Researcher: The target is a polyketide cyclase from Actinomycetes, possibly just one domain of it.

Target sequence: MSMTVESITVERRVQSDRGTVWRTMSDLDRWAELVPTVTEISRIDGTGPITVGSRFRVRQPGLMAATYEITDWRPEEGFTWVARSAGVRTRADHWLRSDGAAVRLRLGIEWTGAGSRLVRLLYGRRTRRYLEQEAAAFARLAERPDGER

Starting binder, a 79-residue minibinder: DDDKKPKSRKEKFKLLRKALKVFIKGFKELLKEYKEAVKEHHHGHHHHHSEEKARRLKQELRDYIAFAVKIFSQLLKDQ

Modelled complex:
């Protein structure tokens, strides 16, 4: 049997360059300050440069707290991290693509496992709203004049 | 699933009922696959692969039940 898969994707055009969007988005230790849908985030594997294998504890309103591990880290292109709980694997995608002088920011969530339909039922609308708010936050920060980030 | 507004008792029961239906459907699907994997293992076809499949599906059933307990506990706490 193939495991069930549920996914949500949002995309936003950001009037900035990839480097600026990446610097804002990749500043994970500051997400509780930068992203309105994150109340707490902390690195749990140590200090030093973020790389594949770096792990973060994340709390968001109305969602279960999760530990995410970086599985793909590509400066100025994006990153992916994965959280596992019994019955559900959650992959969060954060990708950037140049669009002329602007950037297309793509944020995605993929749930796999037997519990994925249950998660989509209970948390899907909130998850989409949070992805939209996250994308908007990165866009606002990246589009602001120098010194406001 | 509005995170800013309390749900009425009627709305909470409707959500619980729907979540329970989704859980039961997924449980039945996994249980069917597990039973089939156990049957294949006893009949001897590809012994190693069949045994691993049955073990994986048994663990998936356990994980699914544990996840459901966590989810329903959270739904009841959102009072």
């Amino acid at each position: 049997m193939s495991m069930t898969v549920e996914s949500i994707t949002v995309e936003r055009r950001v009037q900035s360059d990839r480097g600026t969007v990446w610097r804002t988005m990749s500043d994970l230790d500051r997400w509780a300050e930068l992203v309105p849908t994150v109340t707490e985030i902390s690195r749990i594997d140590g200090t030093g440069p973020i790389t594949v294998g770096s792990r973060f504890r994340v709390r968001q309103p109305g969602l279960m707290a999760a530990t995410y591990e970086i599985t793909d880290w590509r400066p100025e292109e994006g990153f992916t991290w994965v959280a596992r709980s019994a019955g559900v694997r959650t992959r969060a995608d954060h990708w950037l693509r140049s669009d002329g002088a602007a950037v297309r920011l793509r944020l995605g969530i993929e749930w796999t496992g037997a519990g994925s339909r249950l998660v989509r039922l209970l948390y899907g609308r909130r998850t989409r709203r949070y992805l939209e708010q996250e994308a908007a936050a990165f866009a606002r920060l990246a589009e602001r004049p120098d010194g406001e980030r | 699933d509005d995170d800013k507004k309390p749900k009425s008792r009627k709305e909470k029961f409707k959500l619980l009922r729907k979540a329970l239906k989704v859980f039961i459907k997924g449980f039945k699907e996994l249980l069917k696959e597990y039973k089939e994997a156990v049957k294949e293992h006893h009949h001897g076809h590809h012994h190693h692969h069949s045994e691993e499949k049955a073990r994986r599906l048994k663990q998936e059933l356990r994980d699914y039940i544990a996840f459901a307990v966590k989810i329903f506990s959270q739904l009841l706490k959102d009072q």

Where is the site?

Modeller: It centres on a target helix carrying G115, L118, V119, L121, L122 and Y123, with arginines at both ends. Beside it lie the target's M64, A86, G87, V88 and A114. The binder covers this largely nonpolar surface with two helices and its N-terminal loop. All structures and binding effects here are computed, not measured.

Researcher: Each mutant is compared with the parent, the best design so far. Good or bad for predicted binding: K18Y+Y64W+L75V?

Modeller: Very bad. Y18 reaches more of the target helix, but W64 trades target G115 for M1 and G87, and the shorter V75 nearly loses target L122. The pose shifts and binder V22 loses its packing, so the larger rings may be displacing the binder.

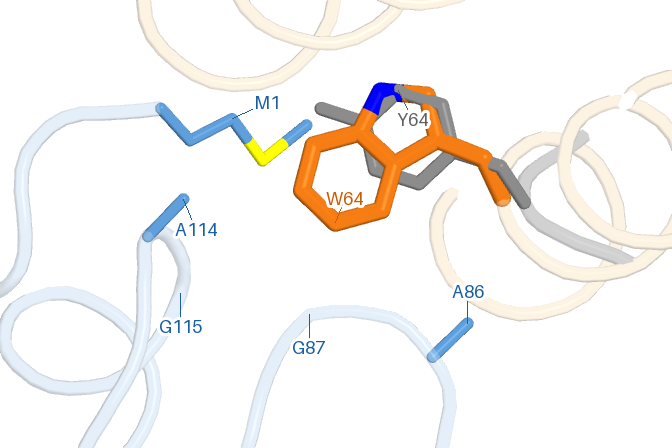
Y64W near target G87, A114 and G115, old binder laid onto the new pose, with the old side chain gray, the new orange and target residues blue. In every panel, a dashed line is a polar contact in that particular model; the text follows the consensus of the predictions, so the two can differ.

Researcher: Could D3Q+A19I+F67L weaken the interaction with the target?

Modeller: Yes, it likely does. Neutral Q3 gives up the salt bridge to target R129 and the hydrogen bond to Y130. I19 packs against target L121 and L122, but binder L15 loses L122. L67 keeps target V88, G115 and V119, swapping M64 and A86 for G87. Any of the three could be responsible.

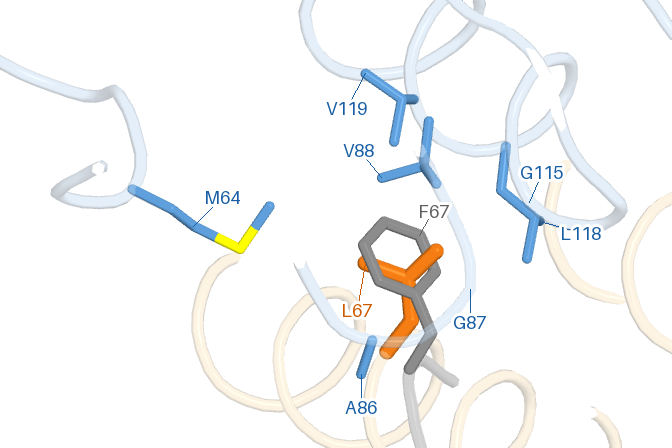
F67L among target M64, V88, G115 and V119.

Researcher: Is D63H+Y64I+F67D a neutral change as far as binding goes?

Modeller: No, it's predicted to be highly detrimental, and no reliable pose emerges. In the parent, D63 meets target A86, Y64 covers A114 and G115, and F67 fills the hydrophobic patch around V88. Burying a carboxylate there is plausibly costly.

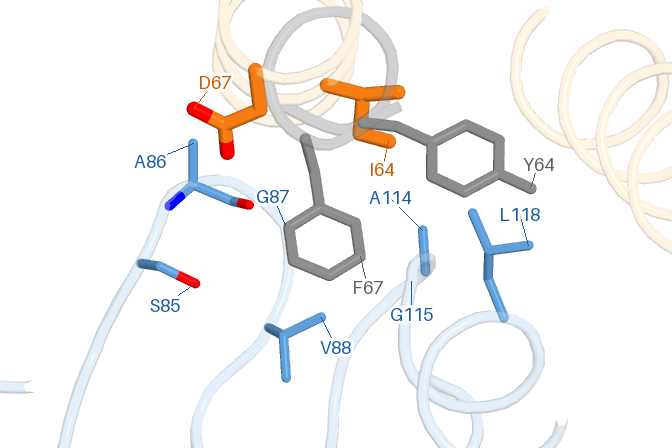
F67D and Y64I laid onto the parent's pose, near target V88, A114 and G115.

Researcher: Say whether K18E+F67M raises binding.

Modeller: It doesn't; predicted binding drops. E18 only grazes target L121, where lysine's longer chain packs. M67 gains target L118 but loses M64 and V119, so it may fill the patch less well than the ring.

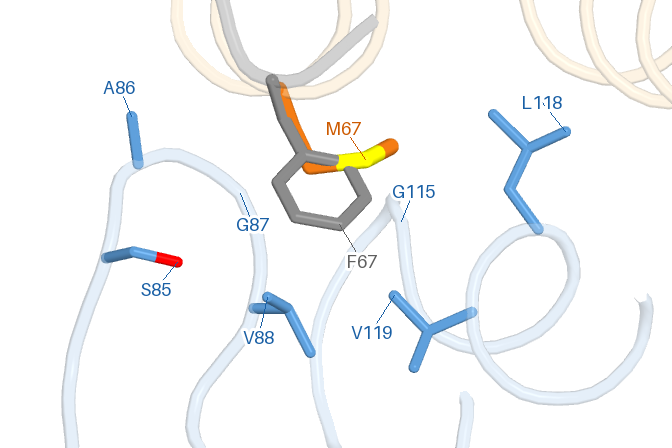
F67M beside target A86, V88, G115 and L118.

Researcher: Is G26T+F67L good or bad for binding?

Modeller: Very good, by the prediction, and it becomes the parent. Glycine 26 has no stable contact, whereas T26 reaches target A114 and may also steady the first helix. L67 sits against target M64, G87, V88 and G115. F67L also appears in a weaker mutant, which points toward T26, but neither edit is isolated.

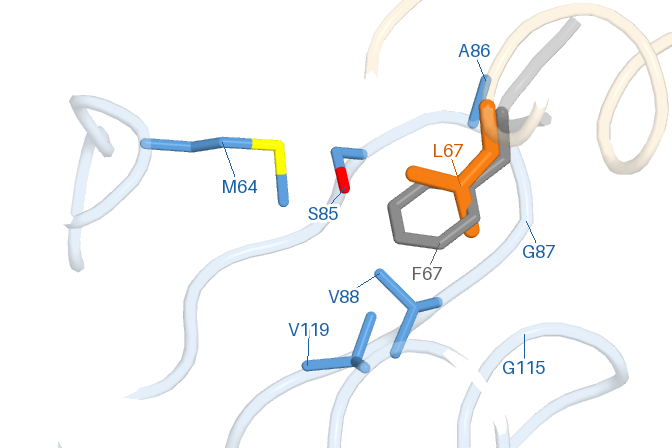
F67L against target M64, G87, V88 and G115.

Researcher: Could E33D+K70D+I71M weaken the interaction?

Modeller: Unlikely; it should stay similar, so the parent stands. Position 33 is marginal either way. D70 mostly loses target M64, while M71 adds V119 to the L118, L122 and Y123 that isoleucine touches. Gains and losses may cancel.

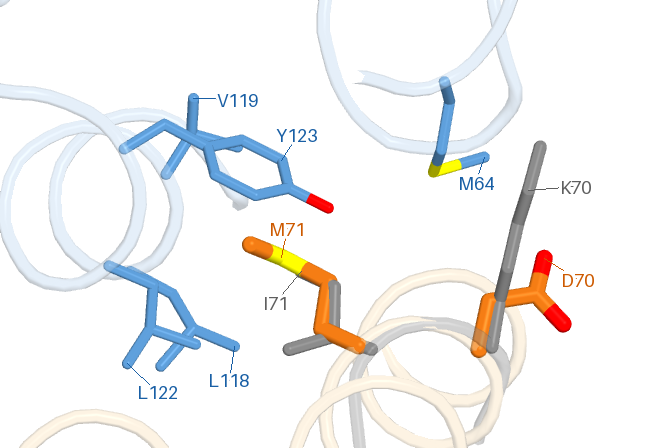
I71M and K70D near target M64, V119, L122 and Y123.

Researcher: Is A66E+K70R neutral for binding?

Modeller: Yes, about neutral in the prediction, and it isn't kept. E66 picks up target A86, but R70 only brushes M64, against which lysine packs. Even a new salt bridge from binder D2 to target R129 brings no net gain.

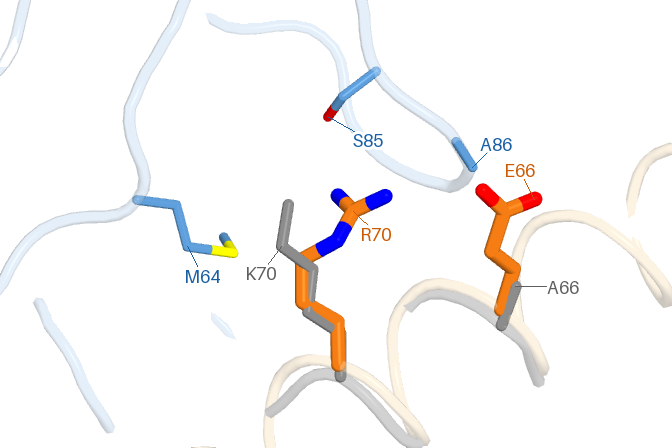
K70R and A66E near target M64, S85 and A86.

Researcher: Does A19T+E60L+Y64R raise binding?

Modeller: No, predicted binding falls sharply, with no dependable pose. In the parent, A19 meets target L122, E60 has no lasting contact, and Y64 lies over target A114 and G115. Glycine leaves the backbone exposed, which probably suits a flat ring better than a charged chain.

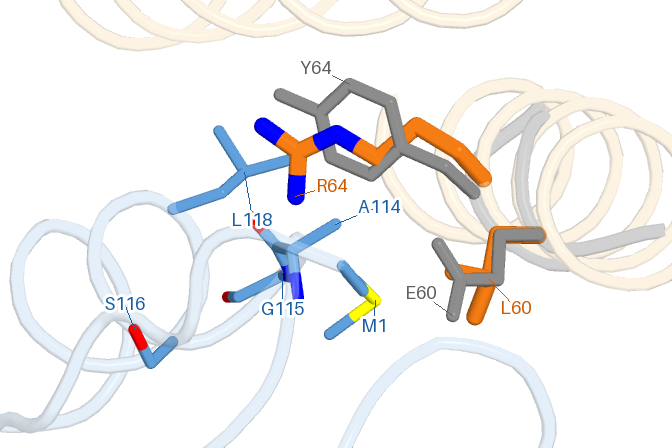
Y64R and E60L laid onto the parent's pose, near target A114 and G115.

Researcher: Good or bad for binding: E33L+A68R+L75Y?

Modeller: Predicted to be very bad. L33 and R68 find no stable partner, and binder V22 loses target L118. Y75 adds target Y123 to L122, and binder F72 gains contacts too. Arginine may fit poorly where alanine sits near target L118, but the contacts don't explain so large a drop.

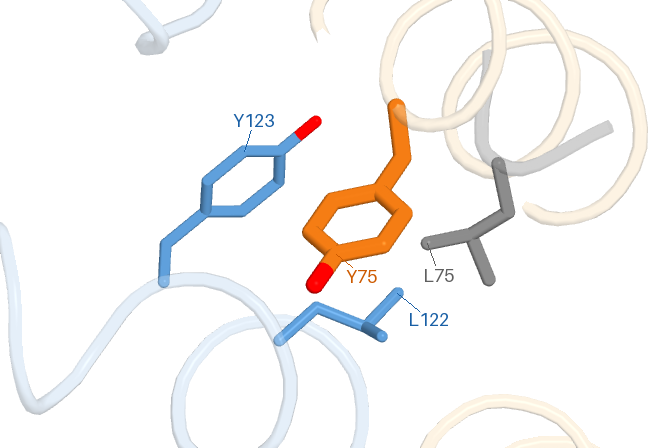
L75Y beside target L122 and Y123.

Researcher: Could D3K+D63P+Y64F weaken the interaction?

Modeller: Yes, it likely weakens it greatly. K3 loses target R126 and the salt bridge to R129, putting a positive charge near arginines. P63 still meets target A86 and F64 still covers A114 and G115, though proline could distort the second helix.

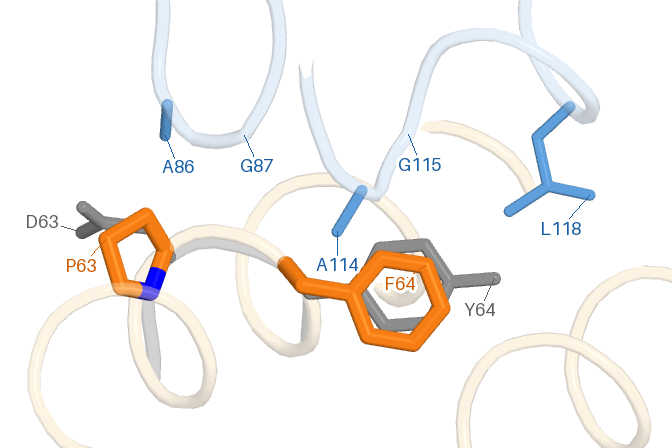
Y64F and D63P near target A86, A114 and G115.

Researcher: Is D1Q+E33W+L67M a neutral change?

Modeller: No, it's predicted to be detrimental. Q1 gives up the salt bridge to target R129, and W33 finds only target M3. M67 exchanges target M64 for L118, suggesting that methionine leans away from the loop that leucine touches.

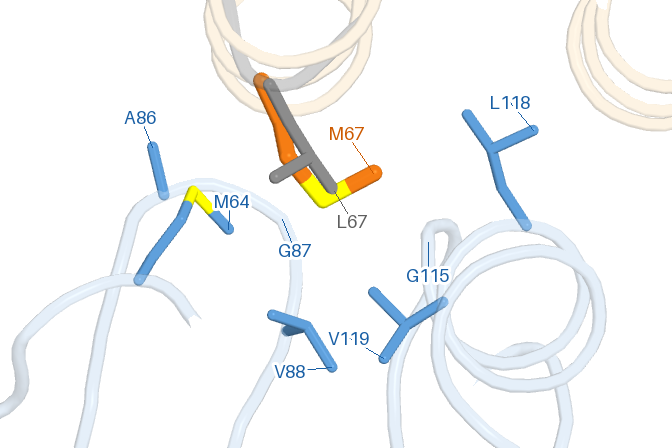
L67M among target M64, G87, V88 and L118.

Researcher: Say whether L30W+L67A raises binding.

Modeller: It doesn't; predicted binding plunges and the pose becomes uncertain. Alanine is probably too small to fill leucine's place between target M64, V88 and G115. Tryptophan also adds bulk where L30 just skims target M1 and A114.

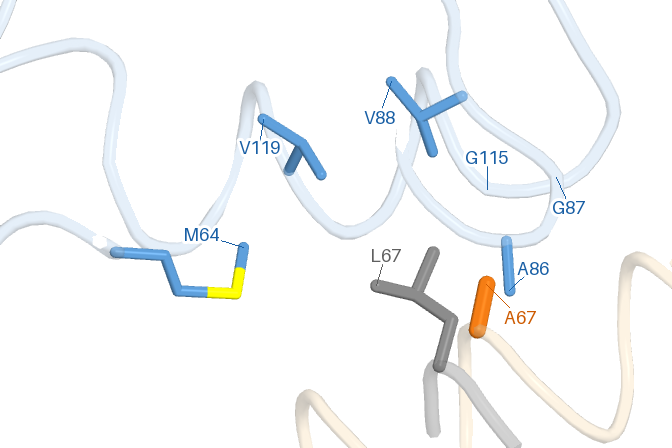
L67A near target M64, V88 and G115.

Researcher: Is L15F+E33L good or bad for binding?

Modeller: Bad, according to the prediction. F15 packs on target L121 in place of L122, and L33 gains target M1. A rigid ring may fit beside the target's leucines less well than another leucine does.

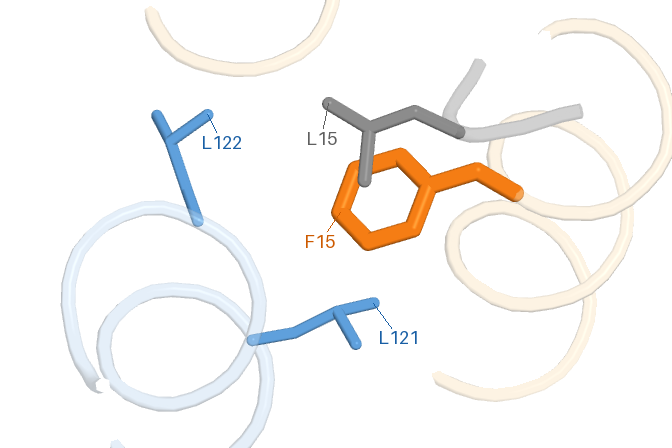
L15F beside target L121 and L122.

Researcher: Might L15Y+V22A+R56K weaken the interaction?

Modeller: Yes, a large loss is expected. Y15 keeps target L122, and position 56 has no stable contact either way. A22 loses valine's packing against target R117 and L118, making the shortened side chain the clearest suspect.

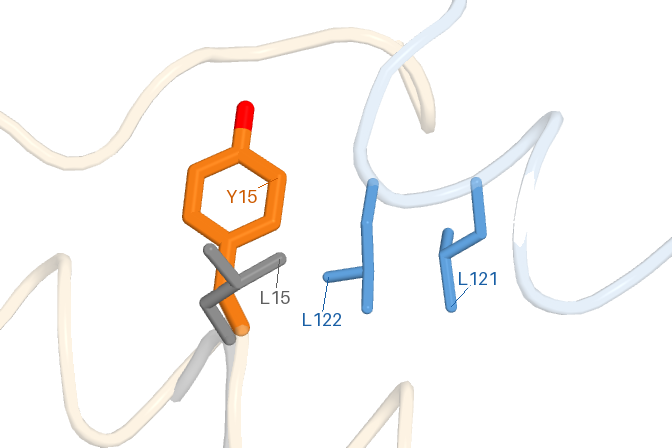
L15Y beside target L121 and L122.

Researcher: Is A19V+L30K+E60R neutral as far as binding goes?

Modeller: No, it's strongly detrimental in the prediction. K30 touches target A114 and hydrogen-bonds to the S2 backbone, while R60 finds no partner. V19 meets target L121 instead of L122, and binder L15 loses L122, as it does with A19I. Branching at 19 may crowd that packing.

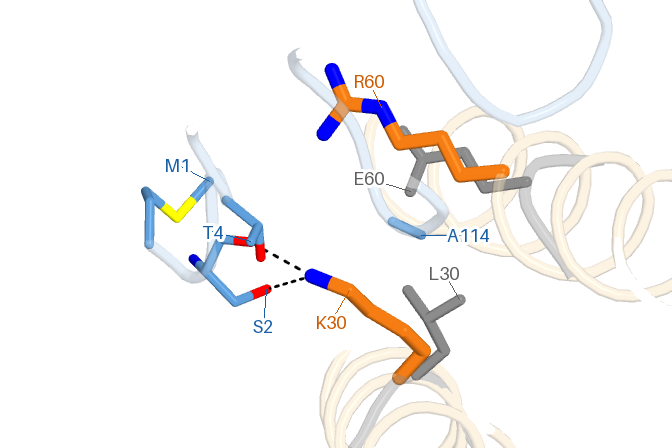
L30K and E60R with target M1, S2 and A114.

Researcher: Say whether D3E+D63T+Y64L raises binding.

Modeller: It doesn't; predicted binding is far lower. E3 keeps the charge, but its salt bridge moves from target R129 to R126. T63 retains target A86. L64 loses target G115, and binder T26 loses A114, so the ring may help seat both helices.

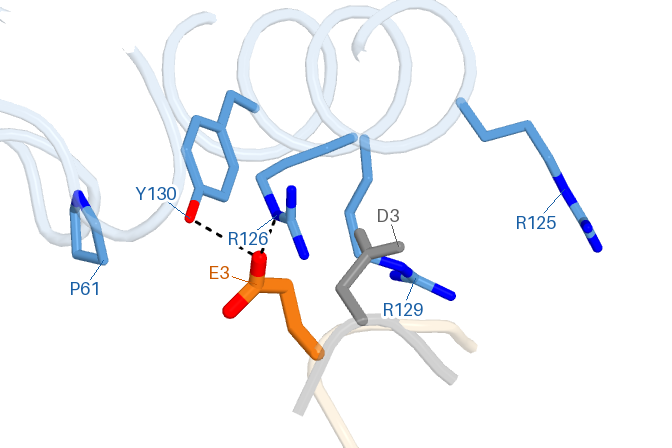
D3E near target R126 and R129.

Researcher: Good or bad for predicted binding: A19G+L67N+L76A?

Modeller: Bad. G19 nearly loses target L122, and position 76 stays out of contact. N67 touches only target A86, giving up M64, G87, V88 and G115. A polar amide is probably a poor match for that greasy patch.

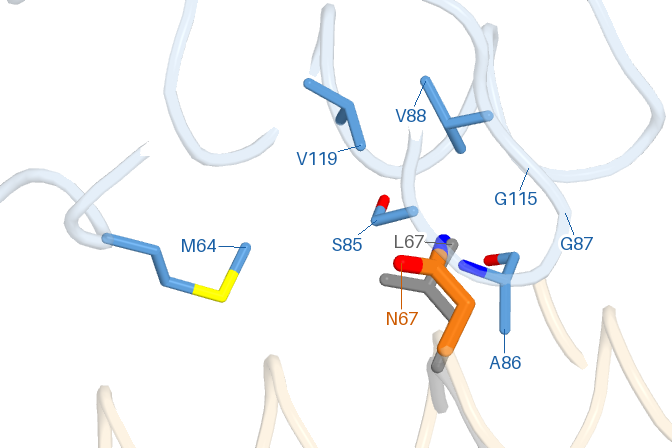
L67N near target M64, A86, V88 and G115.

Researcher: Could K18R+K70R+I71T weaken the interaction?

Modeller: Unlikely; it should strengthen it, and this becomes the parent. R18 keeps target L121. R70 packs on target M64 and adds a hydrogen bond to the A65 backbone. T71 trades target L118 for M64 while holding L122 and Y123, and binder L67 gains target V119. K70R brings no gain alongside A66E, so perhaps the smaller threonine lets arginine settle, though no edit is isolated.

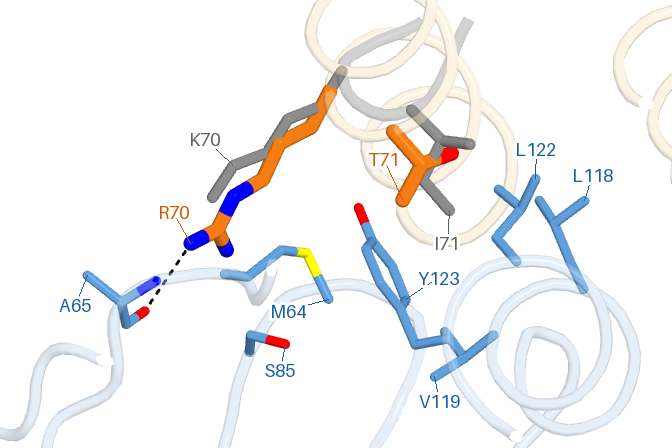
I71T and K70R near target M64, A65, L122 and Y123.

Researcher: Is D2Q+L67M a neutral change?

Modeller: No, it's predicted to be very detrimental. Position 2 hardly reaches target R125 either way, though it loses a negative charge. M67 keeps target G115 and gains L118, but loses M64, G87, V88 and V119. Binder R70 also loses its backbone hydrogen bond, suggesting that the two positions work together.

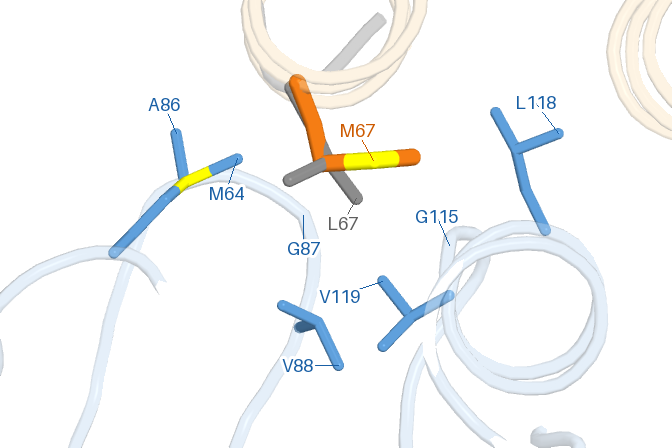
L67M among target M64, V88, G115 and L118.

Researcher: Which design is best overall?

Modeller: The one carrying K18R+G26T+F67L+K70R+I71T. It is predicted to bind far better than the start, with a confidently modelled interface.

Its sequence: DDDKKPKSRKEKFKLLRRALKVFIKTFKELLKEYKEAVKEHHHGHHHHHSEEKARRLKQELRDYIALAVRTFSQLLKDQ

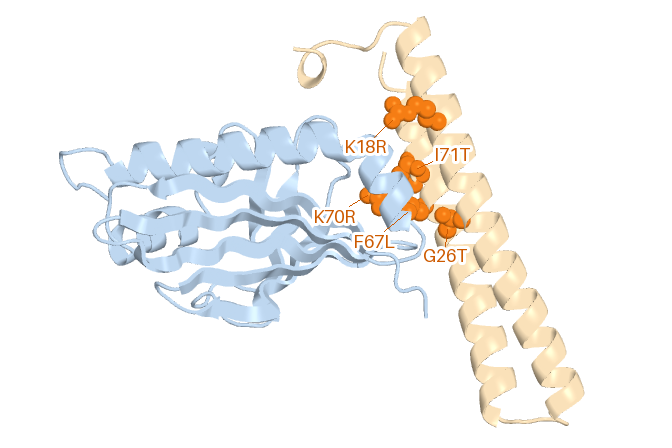
The whole final complex, target pale blue and binder pale orange, with side chains that differ from the start as orange spheres.

Researcher: What does this target want from a binder?

Modeller: The predictions favor a snug hydrophobic centre, though every mutant combines edits, so single preferences are inferences. Binder L67 fills the patch between target M64, G87, V88, G115 and V119. Beside it, Y64 covers target A114 and G115, and T26 meets A114. Binder L15, V22 and the long chain of R18 line the target helix, with a small alanine at 19.

At the edges, the predictions favor R70 reaching the target's A65 backbone, a compact T71 against M64, L122 and Y123, and aspartates at binder positions 1 and 3 pairing with target R129.

They disfavor methionine, alanine or polar residues at 67, replacing Y64, rings at 15, branching at 19, shrinking V22 and removing the N-terminal negative charges. Extra contacts at the rim don't appear to make up for a disturbed centre.